Client: The target is a response regulator receiver domain-containing protein from Pedobacter.

Target sequence: MEKVEILVVGCNPEILAVILRLINANEQWNATGAASYAETIDFLQSGTYSLLLLGAGLAEDEETGLRDFASANFPDLKIVDHFGGGSGLLFAEIYQALT

Starting antibody Fv: VH: QVQLVQSGAELKKPGSSVKVSCKASGYTFTRGVMNWVKQAPGQGLEWIGRIFLESGYTHYNQDFKDKATLTVDKSTNTAYMELSSLRSEDTAVYYCARRARGGREDWGQGTLVTVSS VL: DIQMTQSPSTLSASVGDRVTITCKASENIDYDLSWYQQKPGKAPKLLIYGASSLHTGVPSRFSGSGSGTDFTLTISSLQPDDFATYYCGQDFDETLTFGQGTKVEVK

The two are predicted to dock like this:
Amino acid sequence: MEKVEILVVGCNPEILAVILRLINANEQWNATGAASYAETIDFLQSGTYSLLLLGAGLAEDEETGLRDFASANFPDLKIVDHFGGGSGLLFAEIYQALT
Amino acid sequence: QVQLVQSGAELKKPGSSVKVSCKASGYTFTRGVMNWVKQAPGQGLEWIGRIFLESGYTHYNQDFKDKATLTVDKSTNTAYMELSSLRSEDTAVYYCARRARGGREDWGQGTLVTVSS
Amino acid sequence: DIQMTQSPSTLSASVGDRVTITCKASENIDYDLSWYQQKPGKAPKLLIYGASSLHTGVPSRFSGSGSGTDFTLTISSLQPDDFATYYCGQDFDETLTFGQGTKVEVK
């Protein structure tokens, strides 16, 4: 079964764990968590993802750099902000990006 | 810093409609979600709905899905809430509140809508 | 719908007191709980999101704890500026549901 690969960036480990659990509960999705800018770059270079979900904790220059890096190197990757919230915001964010 | 400025107080007759505006300053307006909240006199907070500022996608409280319509004009950085078929129980202060990435949240100053015959 | 129940409804306190307000969700909401402060005639103000994360500019005397269904807002040493009404709010599902509020007033 081929799943949609979602890379989630979040610097708060407790919140990141919740987001990963919620995404992975959908059998059509697979979430990988990155806790820093550097770790996100490492995952992007070693794996293949359909969506990059930007959570809390990146500095503004890190966020800008990550968007620039991803756009330049992975033009088909969808980049989406996570606005913090429950499963309603999370799933709406993902569904909109995938359609 | 994002500031949200709402339109002024409205005095409306039953059966009419009102459109409340919520104008934001800032170049990152579309990166966020705008919630709308009702507070009737002496009462708590009641969520009306939200609109994703980039896409225009909406969620509504079931109790308001036939009452409220949420829209956004990205060219003017303005979100709108229209209330239709106004009744006396629609008398309230209405707030817009923008949630952005990183848990940031800003509230407008509120718009009093009074429905009186 | 997920219902949020706050207690107490009203709390009388003096400057310097430790104040504790609780919020109970009708079902699991993980960490998706926010705390708000509202003063008369003013918009609500976000204090805490994600159950325990302080919003920018909020004094460190405010703290939040809990997960699942039981949540607590604590003011470690009440200041004159803290007399207000406090709301919890959940955004775990597609809806946003508020508690009924807790008024903290001068003893």
């Amino acid at each position: 079964m081929e799943k949609v690969e979602i890379l989630v960036v979040g610097c708060n480990p407790e919140i990141l764990a919740v987001i990963l659990r919620l995404i992975n509960a959908n059998e059509q999705w697979n979430a990988t968590g990155a806790a820093s800018y550097a770790e996100t770059i490492d995952f992007l270079q070693s794996g293949t993802y359909s969506l990059l979900l930007l959570g809390a904790g990146l500095a503004e220059d890190e966020e800008t750099g990550l968007r620039d890096f991803a756009s330049a190197n992975f033009p088909d990757l969808k980049i989406v902000d996570h606005f913090g919230g429950g499963s309603g915001l999370l799933f709406a964010e993902i569904y909109q990006a995938l359609t | 810093q994002v500031q949200l400025v709402q339109s002024g107080a409205e005095l409306k007759k039953p059966g009419s409609s009102v459109k409340v505006s919520c104008k934001a300053s800032g170049y990152t307006f579309t990166r966020g979600v705008m919630n709308w909240v009702k507070q009737a006199p002496g009462q708590g907070l009641e969520w009306i709905g939200r609109i994703f500022l980039e896409s225009g996608y909406t969620h509504y409280n079931q109790d308001f899905k036939d009452k409220a319509t949420l829209t956004v004009d990205k060219s003017t950085n303005t979100a709108y809430m229209e209330l239709s078929s106004l009744r006396s129980e629609d008398t309230a202060v209405y707030y817009c509140a923008r949630r952005a990435r990183g848990g940031r949240e800003d509230w407008g100053q509120g718009t009093l809508v009074t429905v009186s015959s | 719908d997920i219902q949020m129940t706050q207690s107490p409804s009203t709390l009388s306190a003096s400057v310097g007191d430790r104040v504790t307000i609780t919020c109970k969700a009708s079902e699991n909401i993980d960490y998706d709980l926010s705390w708000y402060q509202q003063k008369p005639g003013k918009a609500p103000k976000l204090l805490i999101y994600g159950a325990s994360s302080l919003h920018t500019g909020v004094p460190s005397r405010f703290s939040g704890s809990g997960s699942g269904t039981d949540f607590t807002l604590t003011i470690s040493s009440l200041q004159p500026d803290d007399f207000a009404t406090y709301y919890c709010g959940q955004d775990f599902d597609e809806t946003l549901t508020f508690g009924q509020g807790t008024k903290v007033e001068v003893k």

Consultant: All structures and effects discussed here come from computed predictions, and real binding may differ.

Client: Numbering each chain sequentially, what does light D32S do?

Consultant: Computed binding stays about level, so the starting design remains the reference. The aspartate in CDR-L1 lies against target G86 and hydrogen-bonds to its backbone. Serine keeps the G86 contact and bonds to the backbone of target S87 instead, which suggests the charge is dispensable.

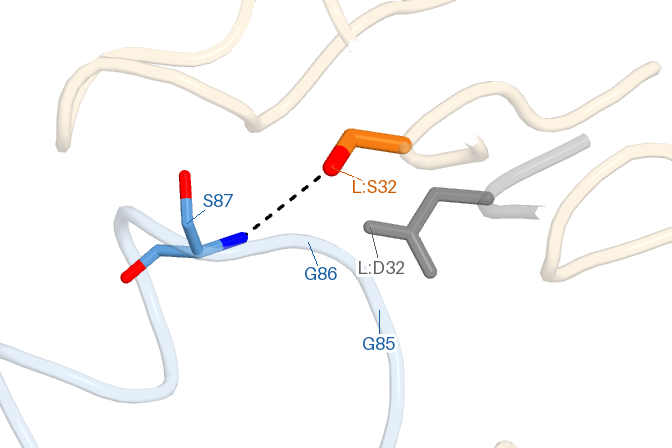
Light D32S beside target G85, G86 and S87, with the old side chain gray, the new one orange and target residues blue. These views use one predicted model apiece and draw its polar contacts as dashes; the text follows the consensus of the predictions, so the two can differ.

Client: And its neighbor, light Y31D?

Consultant: It is expected neither to help nor to hurt, and the reference stands. The tyrosine rests on target V18, whereas aspartate hydrogen-bonds to target S87. The new polar contact may offset the lost hydrophobic one.

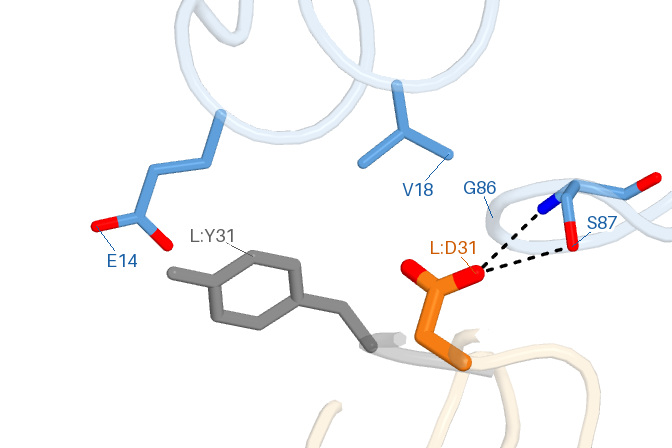
Light Y31D with target E14, V18, G86 and S87.

Client: What about heavy G32A/A100Y with light F92W/L96Q?

Consultant: This variant is predicted to improve binding greatly and becomes the reference. In CDR-L3, light F92 only grazes the target, but the larger tryptophan reaches target V18, L22 and G86, while its backbone hydrogen-bonds to those of target S87 and G88. Heavy R99 also gains a bond to the backbone of target F83. Both heavy substitutions remain marginal to the interface, and light Q96 has no lasting target contact. Tryptophan filling a hydrophobic patch is a plausible explanation, though no substitution is tested alone.

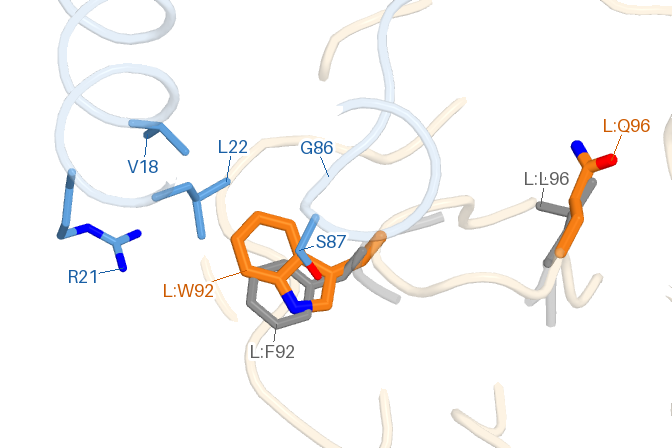
Light F92W/L96Q with target V18, R21, L22, G86 and S87.

Client: How does heavy R31K/Y100P with light D91N/W92F compare?

Consultant: Computed binding goes down, so none is kept. Heavy R31 forms salt bridges with target E63 and D81; lysine loses them yet stays near the like-charged target R67. Light F92 gives up the tryptophan's hydrophobic contacts, and light N91 shifts its backbone bonding from target G86 to S87 and G88. With proline at heavy 100, CDR-H3 also loses backbone bonds to target H82 and F83. Any of these could contribute.

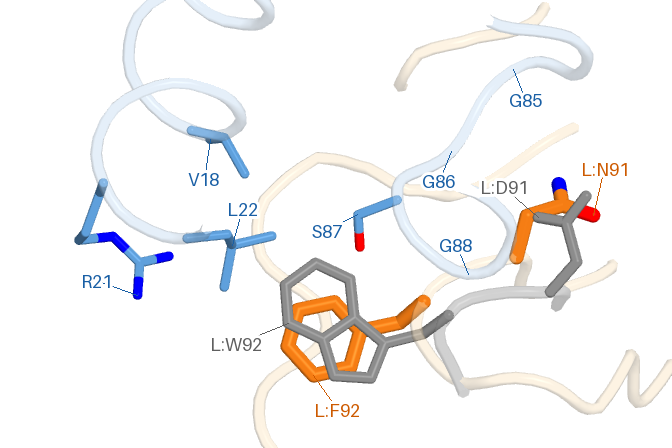
Light D91N/W92F with target V18, L22 and the G85 to G88 stretch.

Client: What happens with heavy F52P?

Consultant: It is expected to hurt badly and is dropped. This CDR-H2 phenylalanine sits against target F83, L89, A92 and Q96, a largely hydrophobic surface that suits an aromatic ring. Proline makes no stable contact, and the hydrogen bond from heavy S55 to target Q96 disappears too. The ring probably anchors this loop.

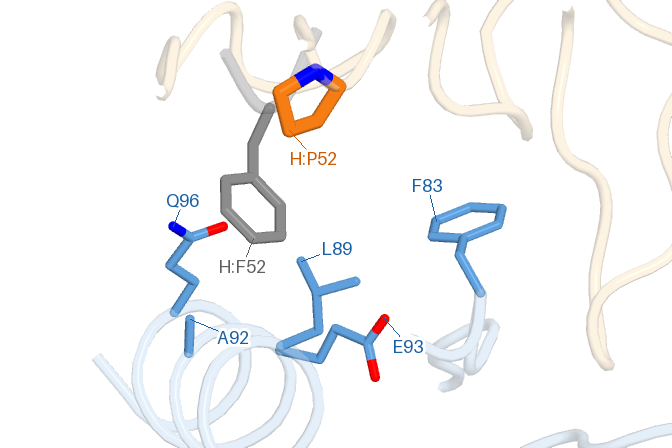
Heavy F52P with target F83, L89, A92, E93 and Q96.

Client: And light Y31F?

Consultant: Predicted binding is essentially unchanged, so tyrosine stays. In the reference it touches target E14 and V18 and hydrogen-bonds to E14. Phenylalanine loses that bond but adds contact with target I15, apparently an even trade.

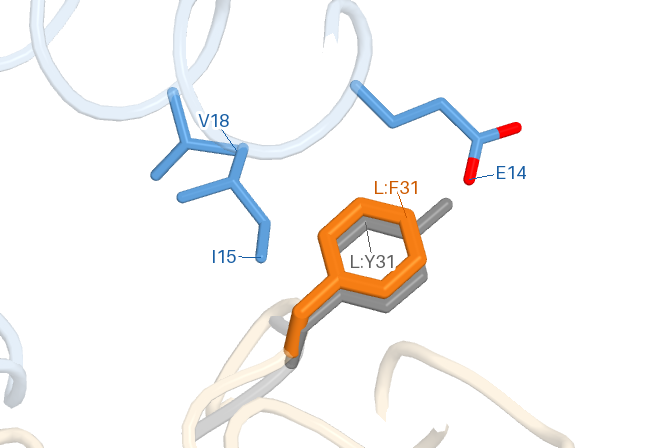
Light Y31F with target E14, I15 and V18.

Client: What does heavy Y100R do?

Consultant: Computed binding goes up, making this the new reference. The contacts do not explain why. Tyrosine at this CDR-H3 position only brushes target F83, arginine only brushes target H82 and F83, and a backbone bond between heavy G103 and target F83 is lost.

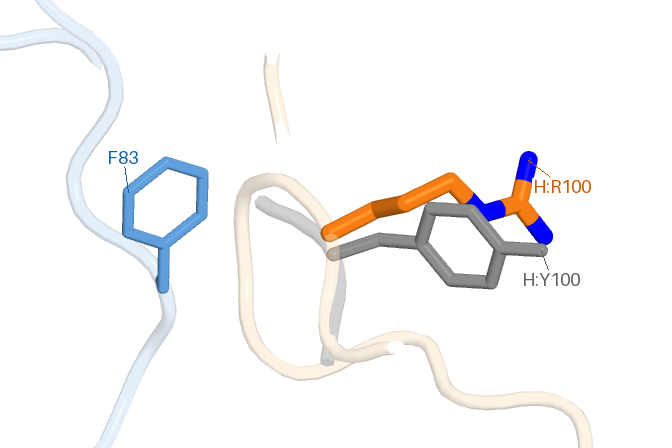
Heavy Y100R near target F83.

Client: How about heavy R101G/G103M with light D30S/D91N?

Consultant: The variant is predicted to bind far worse and is set aside. Heavy R101 lies along target L54, E63 and D81 and hydrogen-bonds to the backbone of target G55; glycine has no side chain to fill that acidic site. Light S30 loses the aspartate's salt bridge to target R21, and light N91 loses the backbone bond to target G86. Heavy M103 does reach target A56 and G84, but the combined losses seem to outweigh such gains.

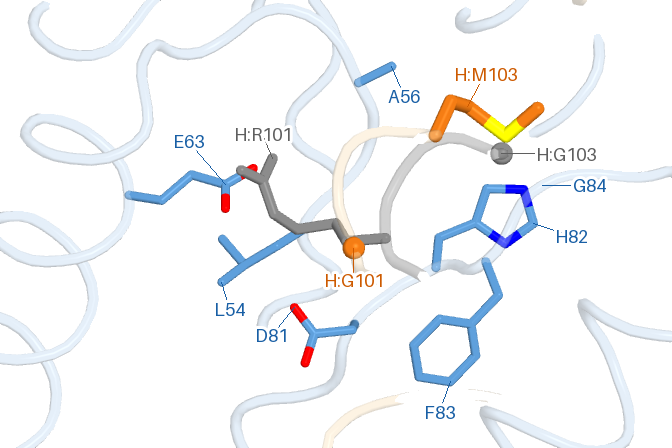
Heavy R101G/G103M with target L54, A56, E63, D81 and the H82 to G84 stretch.

Client: What of light D91S alone?

Consultant: Computed binding hardly moves, and aspartate is retained. Both residues hydrogen-bond to target G86 from backbone to backbone, which probably explains why the side chain can change here.

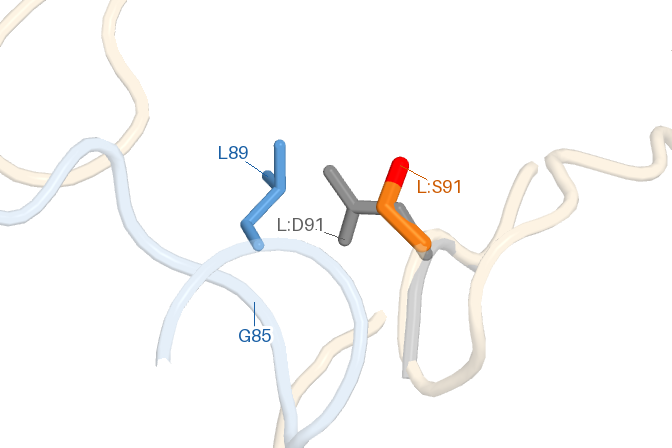
Light D91S near target G85 and L89.

Client: And heavy R31L/R99F with light G50A/D93S?

Consultant: Together they are predicted to impair binding severely, so the reference holds. Leucine at heavy 31 cannot form the salt bridges to target E63 and D81. Heavy R99 lies against target F83 and bonds to its backbone, whereas phenylalanine touches target G84 instead. Light A50 gains contact with target I15, and light 93 stays peripheral. Losing the arginines is the likeliest cause, though their shares cannot be separated.

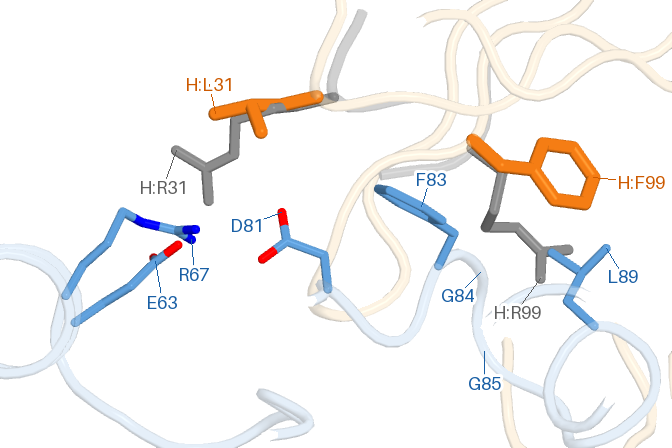
Heavy R31L/R99F with target E63, R67, D81, F83 and G84.

Client: What comes of heavy G102K?

Consultant: Computed binding falls sharply, and glycine stays. Its backbone pairs with that of target H82. Lysine trades this for a bond to the backbone of target L58 and a salt bridge with target E63, while heavy R31 and R101 lose their E63 contacts. A side chain here may disturb the loop's fit, so a new salt bridge need not be a net gain.

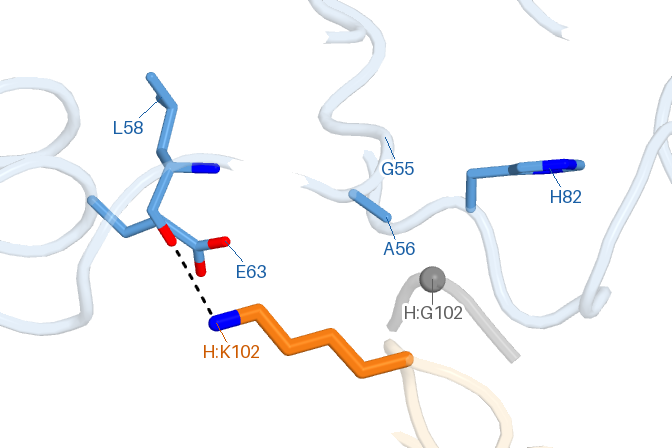
Heavy G102K with target G55, A56, L58, E63 and H82.

Client: And heavy R99V?

Consultant: This is expected to hurt a great deal and is not kept. Valine still touches target F83, but its side chain cannot hydrogen-bond to the F83 backbone. Light D32 and D91 also lose their bonds to target G86. Arginine's long, polar side chain may help seat both chains along this glycine-rich loop.

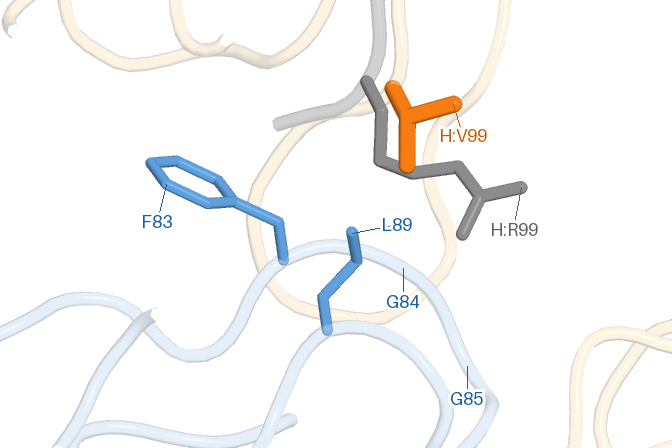
Heavy R99V with target F83, G84, G85 and L89.

Client: How does heavy F52Y fare?

Consultant: It is predicted to bind worse, so phenylalanine remains. Tyrosine keeps contact with target A92 but loses target F83, L89 and Q96, and heavy Y57 slips off target A92. The added hydroxyl seems to prevent the ring from settling onto this hydrophobic surface.

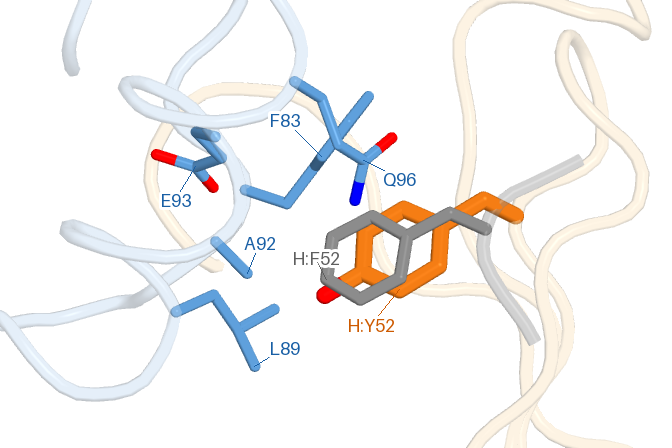
Heavy F52Y with target F83, L89, A92, E93 and Q96.

Client: What about heavy R50Q/R100Y with light G50A/E94D?

Consultant: Computed binding drops steeply, and the reference is unchanged. Heavy R50 rests against target L89, which the shorter glutamine scarcely reaches. Heavy F52 also loses target L89, and heavy R99 loses its bond to target F83. Heavy R100Y undoes an earlier predicted gain, while both light substitutions make only glancing contacts. Poorer coverage of target L89 may be part of the cause.

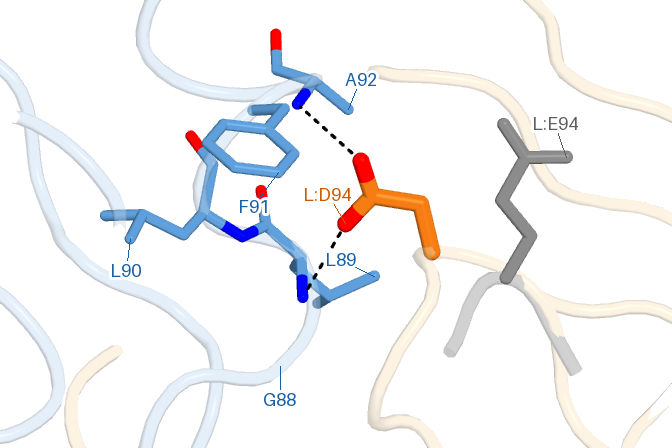
Light E94D with target G88, L89, L90, F91 and A92.

Client: And light D30L by itself?

Consultant: It is predicted to impair binding strongly and is discarded. Both side chains touch target V18, but only aspartate forms a salt bridge with target R21. No other contact changes, which points to that charge pair as important.

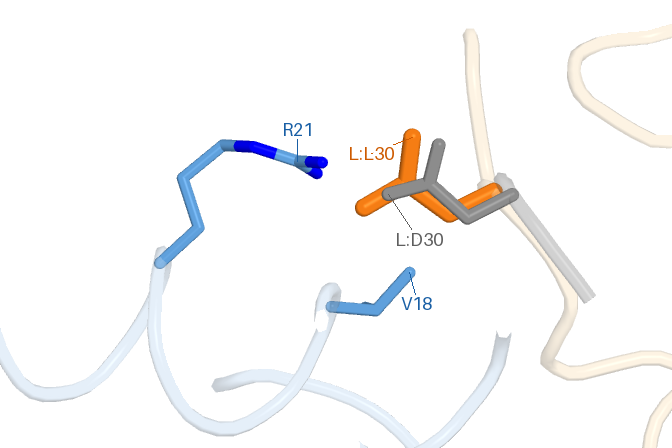
Light D30L with target V18 and R21.

Client: What happens with heavy S55R/R100A/G102E and light D93E?

Consultant: The set is expected to hurt considerably, so it is left behind. Heavy E102 exchanges the backbone pairing with target H82 for contacts with target A56 and G57. Heavy R55 bonds to the backbone of target Q96, replacing the serine's bond to that residue, while heavy A100 and light E93 stay marginal. Heavy R99 again loses its bond to target F83. The result fits a preference for glycine at heavy 102 without isolating it.

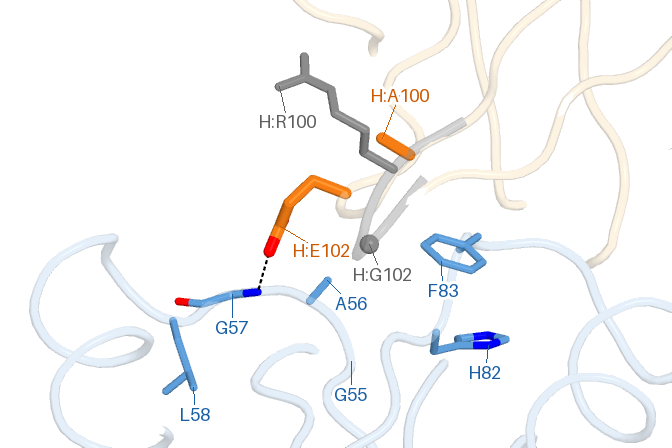
Heavy R100A/G102E with target A56, G57, L58, H82 and F83.

Client: And heavy R50V/F52Q with light D30F/W92L?

Consultant: Predicted binding is much worse, and none carries forward. Heavy V50 keeps contact with target L89, but heavy Q52 only skims the surface the ring covered. Light F30 touches target V18 and R21 without the salt bridge. Light L92 loses the tryptophan's contacts with target V18, L22 and G86, along with its backbone bonds. Several likely anchors go at once, so no single one can be blamed.

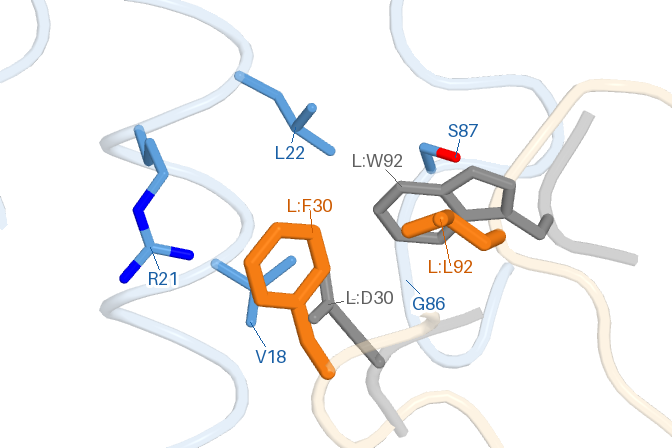
Light D30F/W92L with target V18, R21, L22, G86 and S87.

Client: What does light D32S do on the current reference?

Consultant: Here it is predicted to improve binding, and it becomes the reference. Aspartate and serine both lie against target G85 and hydrogen-bond to the backbones of target G85 and G86, so the contacts do not account for the gain. The same substitution is neutral in the starting design, suggesting that its effect depends on the surrounding residues.

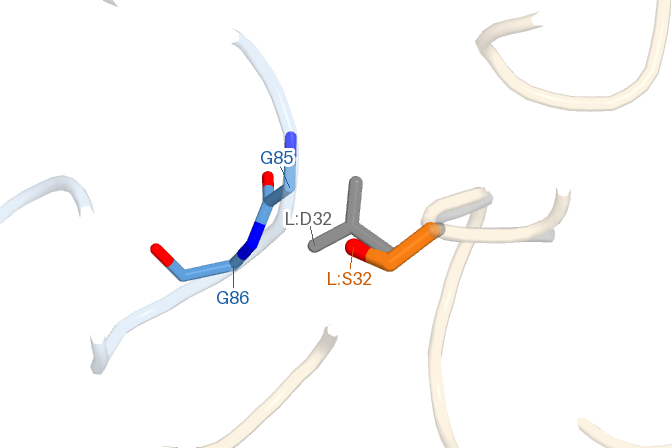
Light D32S with target G85 and G86.

Client: Which design is best overall?

Consultant: That last variant, which carries heavy G32A/A100R and light D32S/F92W/L96Q. It is predicted to bind far better than the start, with a confidently modelled interface.

Final sequence: VH: QVQLVQSGAELKKPGSSVKVSCKASGYTFTRAVMNWVKQAPGQGLEWIGRIFLESGYTHYNQDFKDKATLTVDKSTNTAYMELSSLRSEDTAVYYCARRRRGGREDWGQGTLVTVSS VL: DIQMTQSPSTLSASVGDRVTITCKASENIDYSLSWYQQKPGKAPKLLIYGASSLHTGVPSRFSGSGSGTDFTLTISSLQPDDFATYYCGQDWDETQTFGQGTKVEVK

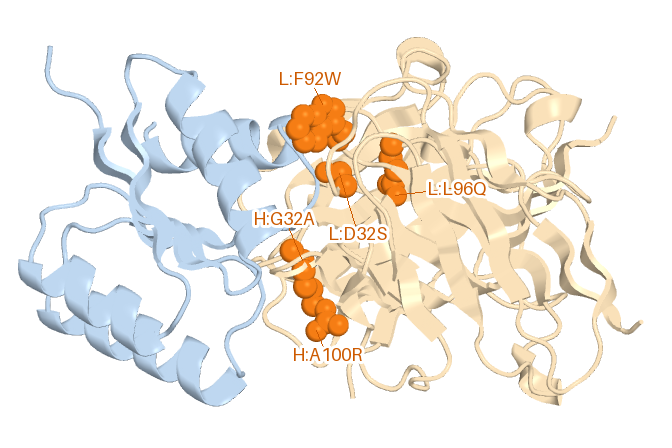
The whole final complex, with the target pale blue, the binder pale orange and side chains that differ from the start as orange spheres.

Client: So what does this target want from a binder?

Consultant: The predictions favor aromatic cover on its hydrophobic patches: phenylalanine at heavy 52 over target F83, L89 and A92, and probably tryptophan at light 92 against target V18 and L22. They also favor matched charges, most clearly aspartate at light 30 facing target R21. Arginines at heavy 31 and 101 suit target E63 and D81, though that evidence comes from combined substitutions.

Along the target loop from H82 to G86, the predictions favor hydrogen bonds to the backbone, supplied by arginine at heavy 99, glycine at heavy 102 and a small polar residue at light 32, preferably serine in the final setting. Arginine is preferred to tyrosine at heavy 100 for unclear reasons, while light 31 and 91 tolerate some variation.

The changes they disfavor are removing or hydroxylating the heavy 52 ring, placing hydrophobic residues at light 30 or heavy 99, and adding a long, charged side chain at heavy 102, even when it makes new contacts.